The target was holo-[acyl-carrier-protein] synthase from Maridesulfovibrio salexigens, the enzyme that attaches a phosphopantetheine arm to acyl carrier protein. Its site lay mainly along β-strands, where aliphatic side chains mingled with glycines and polar residues, and took in a short loop and a lysine from a helix.

Target sequence: MIIGLGIDITELDRIKRSLDKYGERFAEKILTPAEIELIPAKNPVPYVAARFAAKEAAVKALGTGFAEGITFHTIEITRLDSGAPQLNFLGKALERSKSMGVEGIHISITHGRDTAAAVVVLEK

The starting design was a 64-residue minibinder: MSRELLEEYRDAKIYLDRERDVLIFEFPDMSFEIPVKGSNPYEIARMAVKLLREEDERERRRRQ

Folding the sequences together gives this model.
């Protein structure tokens, strides 16, 4: 049963402008250290934008937003061997997911020419 | 492919595919599928439109 849903759409130009202006400080605000290590050298904007969108969608699915200790760093996106994204809740986000009875997480992330988008589904 | 349009908001369309038990979120240049997982698909589609509408309102306030 679906008990949470989040959707976010982020313009790539928004992320590009932030990366151009703030460099690694912006990336460190959004990404965990593990995610930073995997930033593509050639084209980082879609990678960062997709994770920004995914984390925004995740906190919408939790019903909290970035509040009560839930931050960009309490959500981490990893890749399975298949290449599929996997969303992990950490710290206060993990506590919130457990209090909701979350037993499963579905995530889809993608980007097009101008946008990145993510959907997060929480299941009981 | 048999699918039913449940909701539409601006350029986004949300379909139900009953055979695969998924909702399809279709945008002009991208799409997602989510499993229904025994939930009411009409209610989930309405929830999704509400989330999209709230995002537009947040963007409108930011831009002014």
């Amino acid at each position: 049963m679906i008990i949470g849903l989040g959707i976010d759409i982020t313009e790539l130009d928004r992320i590009k402008r932030s990366l151009d202006k703030y460099g690694e400080r912006f990336a460190e605000k959004i990404l965990t250290p593990a995610e930073i290590e995997l930033i593509p050298a050639k084209n980082p904007v879609p990678y960062v934008a997709a994770r920004f969108a995914a984390k925004e969608a995740a906190v919408k699915a939790l019903g909290t937003g970035f509040a009560e200790g839930i931050t960009f760093h309490t959500i981490e996106i990893t890749r399975l061997d298949s290449g599929a994204p996997q969303l992990n809740f950490l710290g206060k986000a993990l506590e919130r997911s457990k209090s909701m009875g979350v037993e499963g997480i579905h995530i889809s992330i993608t980007h097009g020419r101008d946008t990145a988008a993510a959907v997060v589904v929480l299941e009981k | 492919m048999s699918r039913e349009l449940l909701e539409e908001y601006r350029d986004a369309k949300i379909y139900l595919d009953r055979e695969r038990d998924v909702l399809i979120f279709e945008f002009p240049d991208m799409s997602f599928e989510i499993p229904v997982k025994g939930s009411n698909p009409y209610e989930i589609a309405r929830m999704a439109v509400k989330l999209l509408r709230e995002e537009d309102e947040r963007e409108r306030r930011r831009r002014q």

All structures and effects on binding described here were computed, and none was measured in an experiment. Each trial applied one or two mutations to the parent sequence, meaning the best design up to that point, and was judged against it.

Trial 1 combined Ile44Ala and Arg63Ala in the binder's helix. The starting design could not be placed reliably on the target, so neither old residue had identifiable partners. Trimming the hydrophobic and the charged side chain to methyl groups was predicted to be neutral. The variant's placement was also uncertain, and the parent sequence was kept.

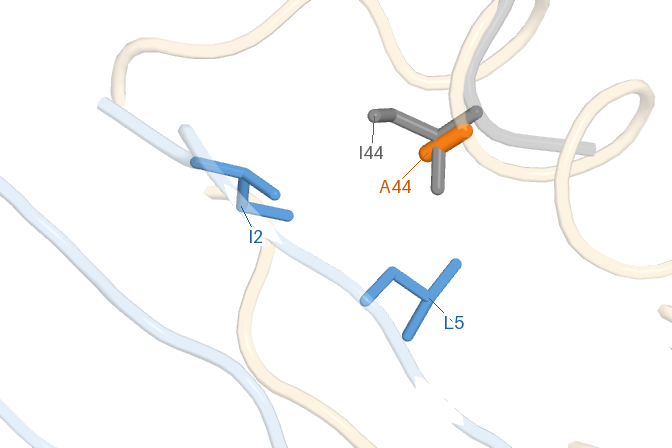
Ile44Ala is shown with target Ile2 and Leu5, with the old side chain in gray, the new one in orange and target residues in blue. Here and below, any dashes link polar atoms that lie close in one sampled model; a bond that most other predictions lack is treated as absent in the text.

Trial 2 introduced Phe25Tyr in the binder's third strand and Asp29Pro in the following loop, again at positions without assignable contacts. Predicted binding was weaker. One mutation added a hydroxyl to an aromatic ring, while the other removed a charge and constrained the backbone, but no dependable complex emerged to show which mattered.

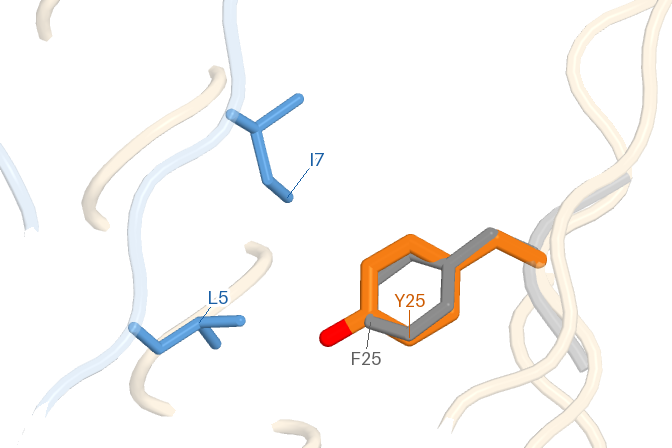
Phe25Tyr is shown with target Leu5 and Ile7.

Trial 3 made the single mutation Met30Ile in the fourth strand, where the methionine's partners were unknown. Predicted binding was unchanged. Exchanging a flexible hydrophobic side chain for a β-branched one left the binder's orientation unresolved.

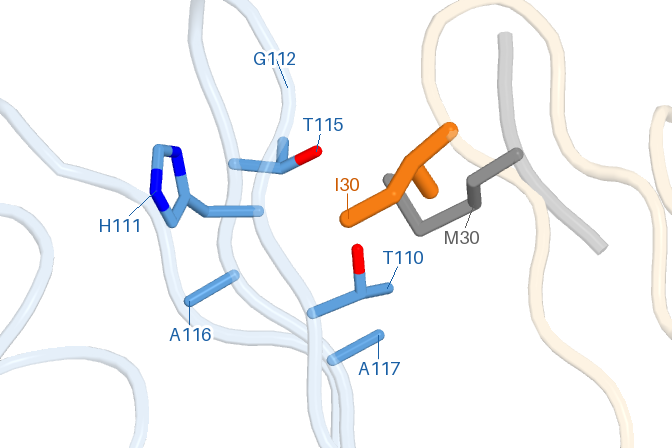
Met30Ile appears with target Thr110, His111, Gly112, Thr115, Ala116 and Ala117.

Trial 4 paired Phe32Arg in the fourth strand with Ser39Arg in the loop beyond it, neither old residue having a defined place on the target. The pair was predicted to impair binding. Two added positive charges, one replacing an aromatic ring, may have been hard to accommodate, although there were no trustworthy contacts to support that reading.

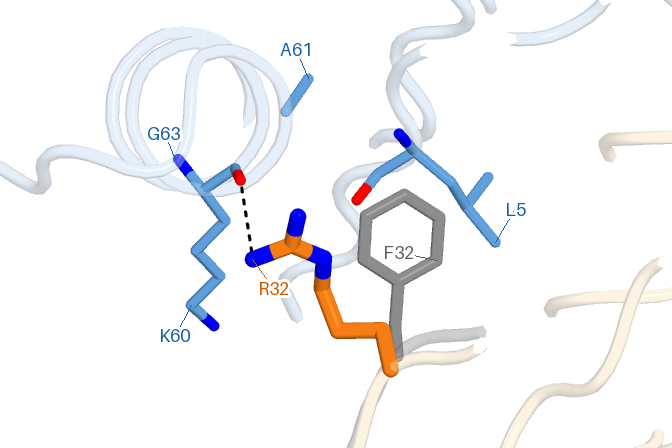
Phe32Arg is shown with target Leu5, Lys60, Ala61 and Gly63, the old binder being superimposed on the new pose.

Trial 5 joined Met30Thr in the fourth strand to Arg63Ala near the end of the helix, both at positions with undetermined partners. The combination was predicted to be neutral. A smaller, more polar strand residue and one less positive charge did not settle how the proteins met.

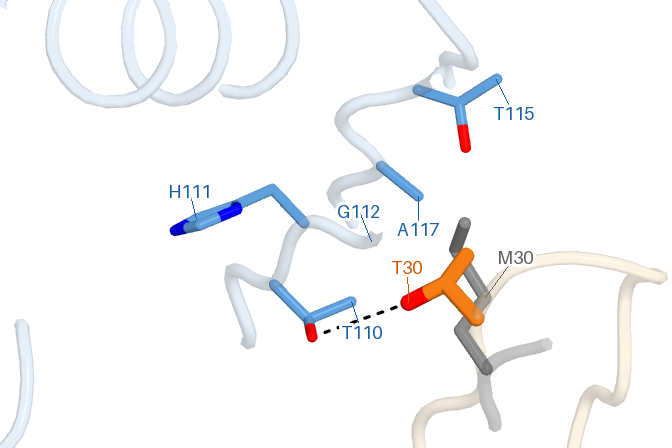
Met30Thr appears with target Thr110, His111, Gly112, Thr115 and Ala117.

Trial 6 shortened a fourth-strand side chain with Ile34Val and replaced a loop lysine through Lys37His. What the original residues touched was likewise unknown. There was neither a predicted gain nor a loss, and the modelled complex remained too uncertain to interpret.

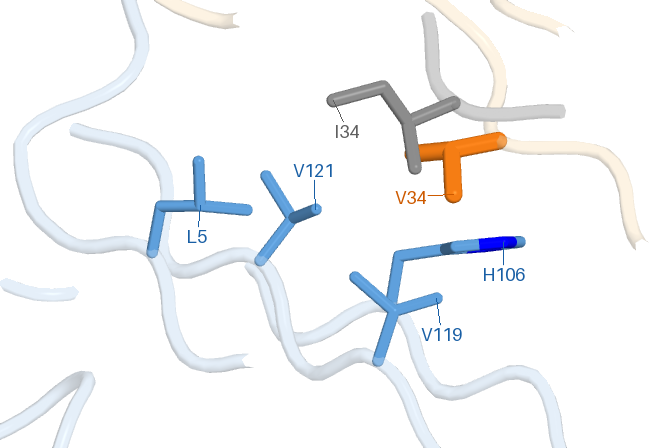
Ile34Val is shown with target Leu5, His106, Val119 and Val121.

Trial 7 placed tyrosines in the fourth strand and the helix through Phe32Tyr and Arg63Tyr, replacing residues with no established contacts. The result was a predicted loss. Burying a new hydroxyl can be costly, but without a reliable placement neither tyrosine could be held responsible.

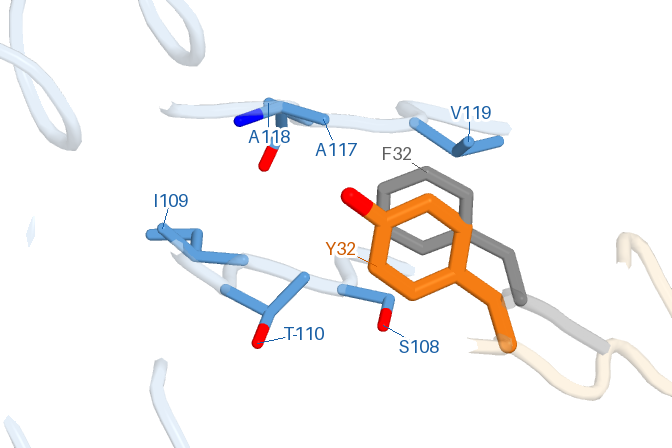
Phe32Tyr appears with target Ser108, Ile109, Thr110, Ala117, Ala118 and Val119.

Trial 8 combined Glu33Pro in the fourth strand with Ser39Leu in the loop, where the old contacts were equally undefined. Predicted binding stayed about the same. Proline removed a backbone hydrogen-bond donor and leucine added nonpolar surface, but their separate effects could not be read from the uncertain complex. The starting design was still the parent sequence.

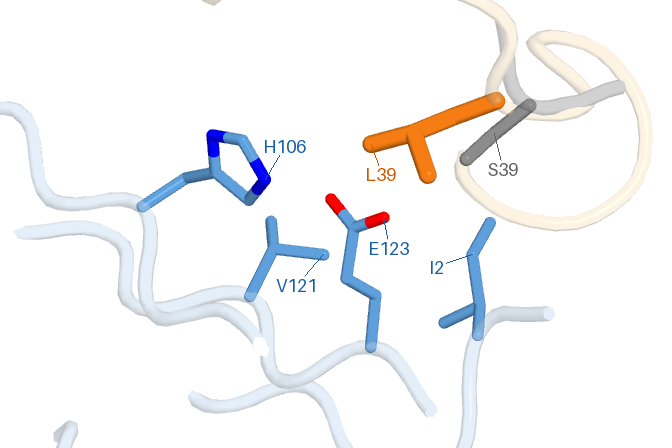
Ser39Leu is shown with target Ile2, His106, Val121 and Glu123, the old binder being overlaid on the new pose.

Trial 9 made Leu51Gln in the helix, replacing a leucine that had no assignable partner. The mutation was predicted to improve binding, and the binder now took up a defined position. Gln51 hydrogen-bonded to the backbone of target Leu5 and Ile7 and rested against target Ile7 and Lys60. A glutamine amide can both donate and accept hydrogen bonds, so it suits the unpaired backbone groups of a strand, which a leucine side chain cannot satisfy. Because such bonds are directional, they probably helped to fix the binder's orientation. This variant became the parent sequence.

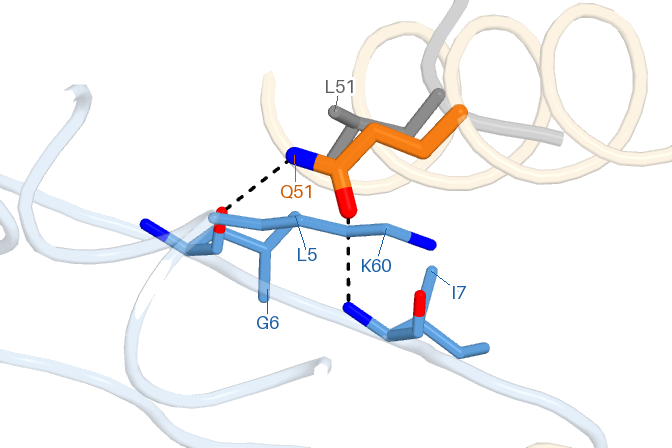
Leu51Gln is shown with target Leu5, Gly6, Ile7 and Lys60.

Trial 10 introduced Ser31Tyr in the fourth strand, where the serine only grazed target Thr110. The mutation was predicted to be neutral and was not retained. Despite its size, the tyrosine made the same marginal contact. Side chains alternate between the faces of a strand, and this one probably pointed away from the interface.

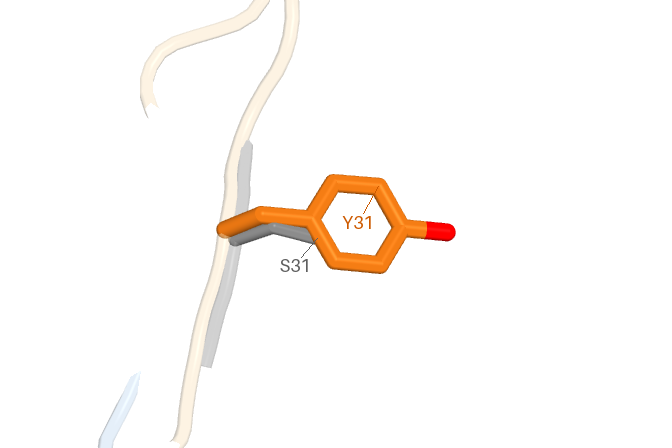
Ser31Tyr is shown with no target residue near enough to be drawn.

Trial 11 changed two fourth-strand residues with Phe32Val and Ile34Leu. Phe32 had lain against target Ser108, Thr110, Ala117 and Val119, and Ile34 against target His106, Val119 and Val121. The outcome was a large predicted gain, and both mutations were carried forward.

Val32 kept the phenylalanine's partners, whereas Leu34 retained only target His106. Elsewhere, binder Phe25 reached target Val119, binder Met30 met target Ala116, and binder Glu33 formed a backbone hydrogen bond with target Ser108. Binder Asp29 and Ser39 lost hydrogen bonds to the backbone of target Arg113 and Ile2, respectively, and binder Pro35 left target His106. Valine is compact and favors strand geometry, so it may have let the two backbones pair more closely, although this trial alone could not divide the credit between the mutations.

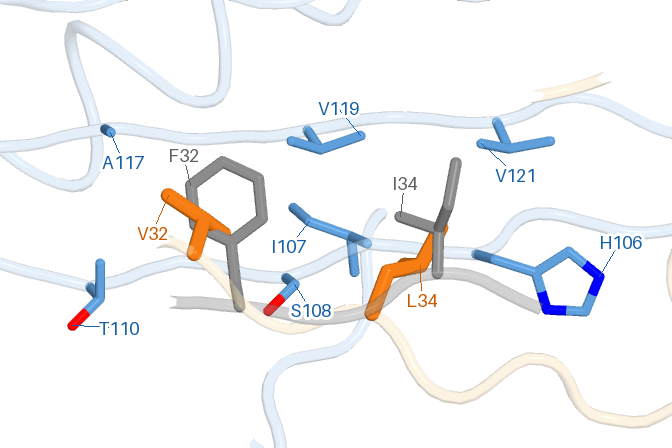
Phe32Val and Ile34Leu appear with target His106, Ile107, Ser108, Thr110, Ala117, Val119 and Val121.

Trial 12 applied Ser39Leu alone, at a loop serine that was hydrogen-bonded to target Glu123. Predicted binding was stronger, and the mutation entered the parent sequence. Leu39 gave up the hydrogen bond and nestled against target His106 and Glu123. An exposed hydrogen bond competes with water, so covering the histidine ring and the glutamate's methylene groups may have been worth more. The same mutation had brought no predicted gain in trial 8, perhaps because that binder lacked a settled orientation or because the accompanying proline offset it.

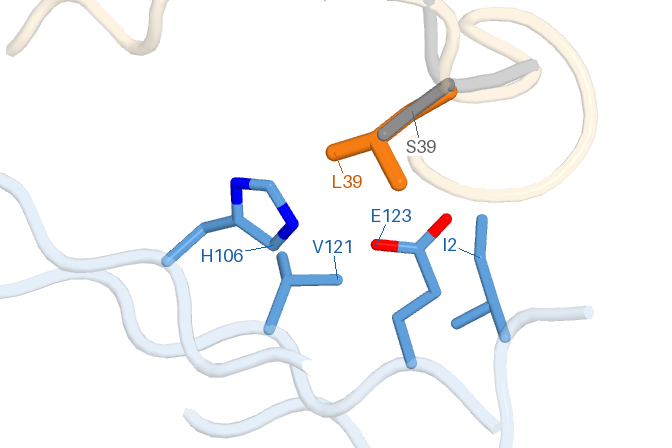
Ser39Leu is shown with target Ile2, His106, Val121 and Glu123.

Trial 13 restored the fourth strand's aromatic ring with Val32Phe. In the parent sequence, the valine touched target Ser108, Thr110 and Val119. The reversal was predicted to be deleterious, and valine stayed. Phe32 kept those partners and added target Ala117 and Ala118, while binder Leu34 gained target Ser108 and Val119, so the contacts alone did not explain the loss. The ring may have fitted awkwardly between closely apposed strands. By isolating position 32, this trial also suggested that valine had contributed to the predicted gain in trial 11.

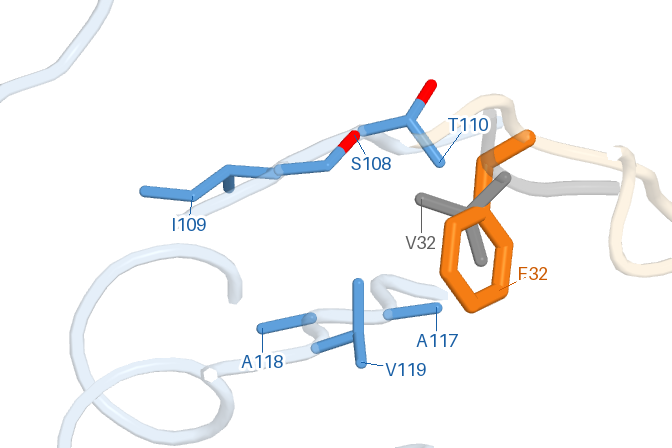
Val32Phe appears with target Ser108, Ile109, Thr110, Ala117, Ala118 and Val119.

Trial 14 combined Val32Phe with Ala48Ile in the helix. The valine again started against target Ser108, Thr110 and Val119, and the alanine against target Leu5. Together the mutations were predicted to be neutral, and neither was adopted. Phe32 added target Ala117, and Ile48 extended from target Leu5 to Ile7 and Val119. Binder Lys37 gained target His106, while binder Ile44 and Met47 lost target Val121 and Gly4, respectively. Set beside trial 13, the result suggested that wider hydrophobic packing by the isoleucine compensated for the phenylalanine, though Ala48Ile was not examined alone.

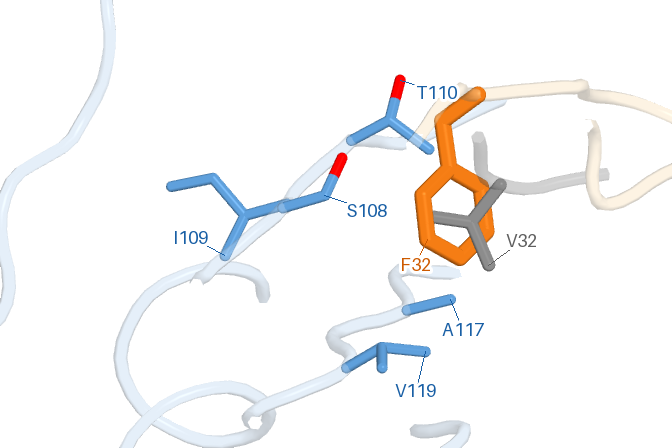
Val32Phe is shown with target Ser108, Ile109, Thr110, Ala117 and Val119.

Trial 15 made Glu33Leu in the fourth strand, where the glutamate formed a backbone hydrogen bond with target Ser108. Predicted binding was essentially unchanged, and the parent sequence stood. Leu33 made the same bond. Since the interaction belonged to the main chain, a charged and a nonpolar side chain could apparently serve equally well.

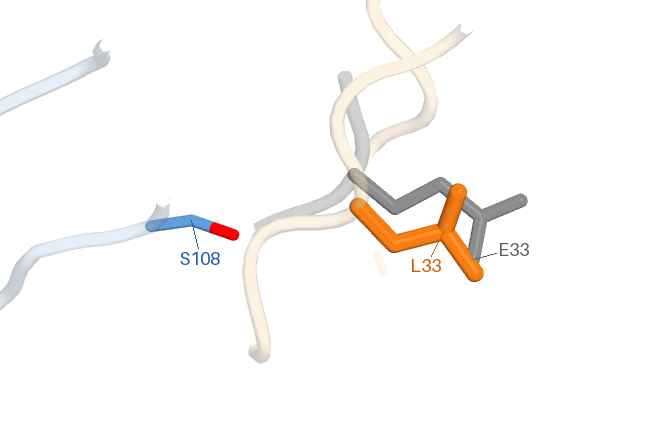
Glu33Leu is shown with target Ser108.

Trial 16 paired Ala12Leu in the second strand with Phe27Leu in the third. Ala12 had no persistent contact with the target, while Phe27 leaned on target Ile9. The pair was predicted to be beneficial, and both leucines joined the parent sequence. Leu27 stayed on target Ile9, and Leu12 just brushed target Ile7. Binder Glu55 gained contact with target Lys60, whereas binder Val32, Leu34 and Met47 lost target Thr110, His106 and Gly4, respectively. Enlarging one side chain while shrinking another may have repacked the binder and adjusted how its helix sat, but the contacts gave no clear explanation and neither mutation could be credited separately.

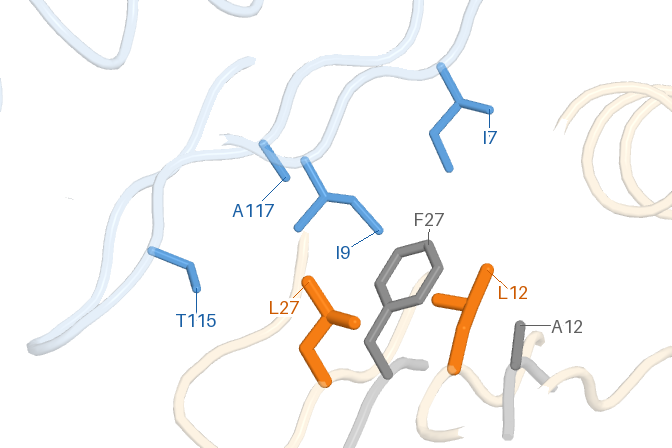
Phe27Leu and Ala12Leu appear with target Ile7, Ile9, Thr115 and Ala117.

Trial 17 introduced Gln51Tyr in the helix, where the glutamine hydrogen-bonded to the backbone of target Leu5 and Ile7 and lay against target Lys60. The mutation was predicted to impair binding severely and was discarded. Tyr51 touched only target Leu5 and made neither hydrogen bond. Although binder Val32 regained target Thr110, binder Glu55 parted from target Lys60, and binder Asp29 lost its bonds to the backbone of target Arg113 and Thr115. The bulky ring probably could not reproduce the amide's geometry and shifted the binder as well. With both leucine and tyrosine faring worse than glutamine, the position appeared to call for a specific hydrogen-bonding pattern.

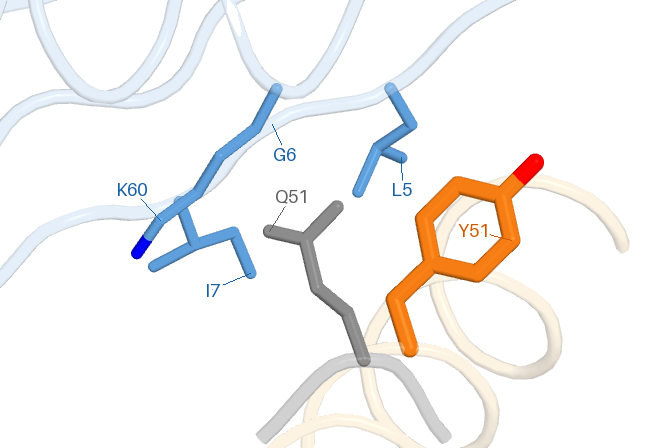
Gln51Tyr is shown with target Leu5, Gly6, Ile7 and Lys60.

The best design overall came from trial 16 and carried Ala12Leu, Phe27Leu, Phe32Val, Ile34Leu, Ser39Leu and Leu51Gln. Its predicted binding was far stronger than that of the starting design, and its interface was modelled with confidence.

Final sequence: MSRELLEEYRDLKIYLDRERDVLIFELPDMSVELPVKGLNPYEIARMAVKQLREEDERERRRRQ

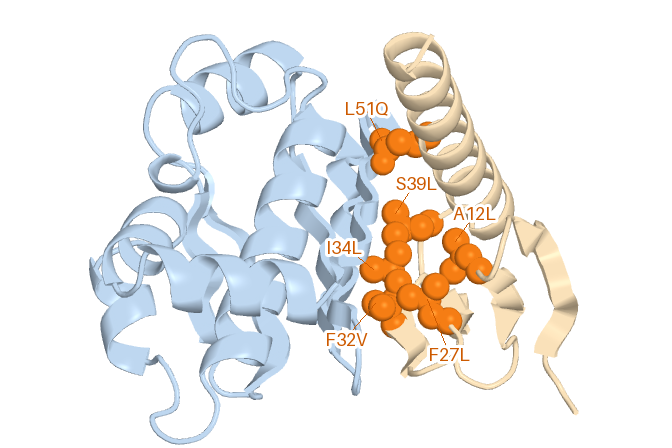
The whole final complex is shown with the target in pale blue, the binder in pale orange and the side chains that differ from the start as orange spheres.

Taken together, the predictions favored a binder that satisfied the target's exposed backbone and covered the nonpolar surface beside it. The clearest preference was for glutamine at binder position 51, bonded to the main chain of target Leu5 and Ile7. Binder positions 31 and 33 made backbone hydrogen bonds with target Thr110 and Ser108, and each tolerated a very different side chain. In the final model, binder Asp29 bonded to the backbone of target Arg113, Asp114 and Thr115, despite the nearby like charge of Asp114, and binder Glu55 formed a salt bridge with target Lys60, although neither binder residue was varied alone.

Around these polar contacts, the predictions favored aliphatic side chains of moderate size: valine at binder position 32 against target Ser108 and Ala117, leucine at 39 against target His106 and Glu123, and leucines at 12 and 27 taken as a pair. Binder Met30 covered the region around the target's loop, while binder Phe25, Ile44, Met47 and Leu52 shared the patch formed by target Ile2, Leu5, Ile7, Val119 and Val121. The choices to avoid, by these predictions, were leucine or tyrosine at binder position 51 and a bulky residue at 32 without a compensating change, even when it touched more of the target.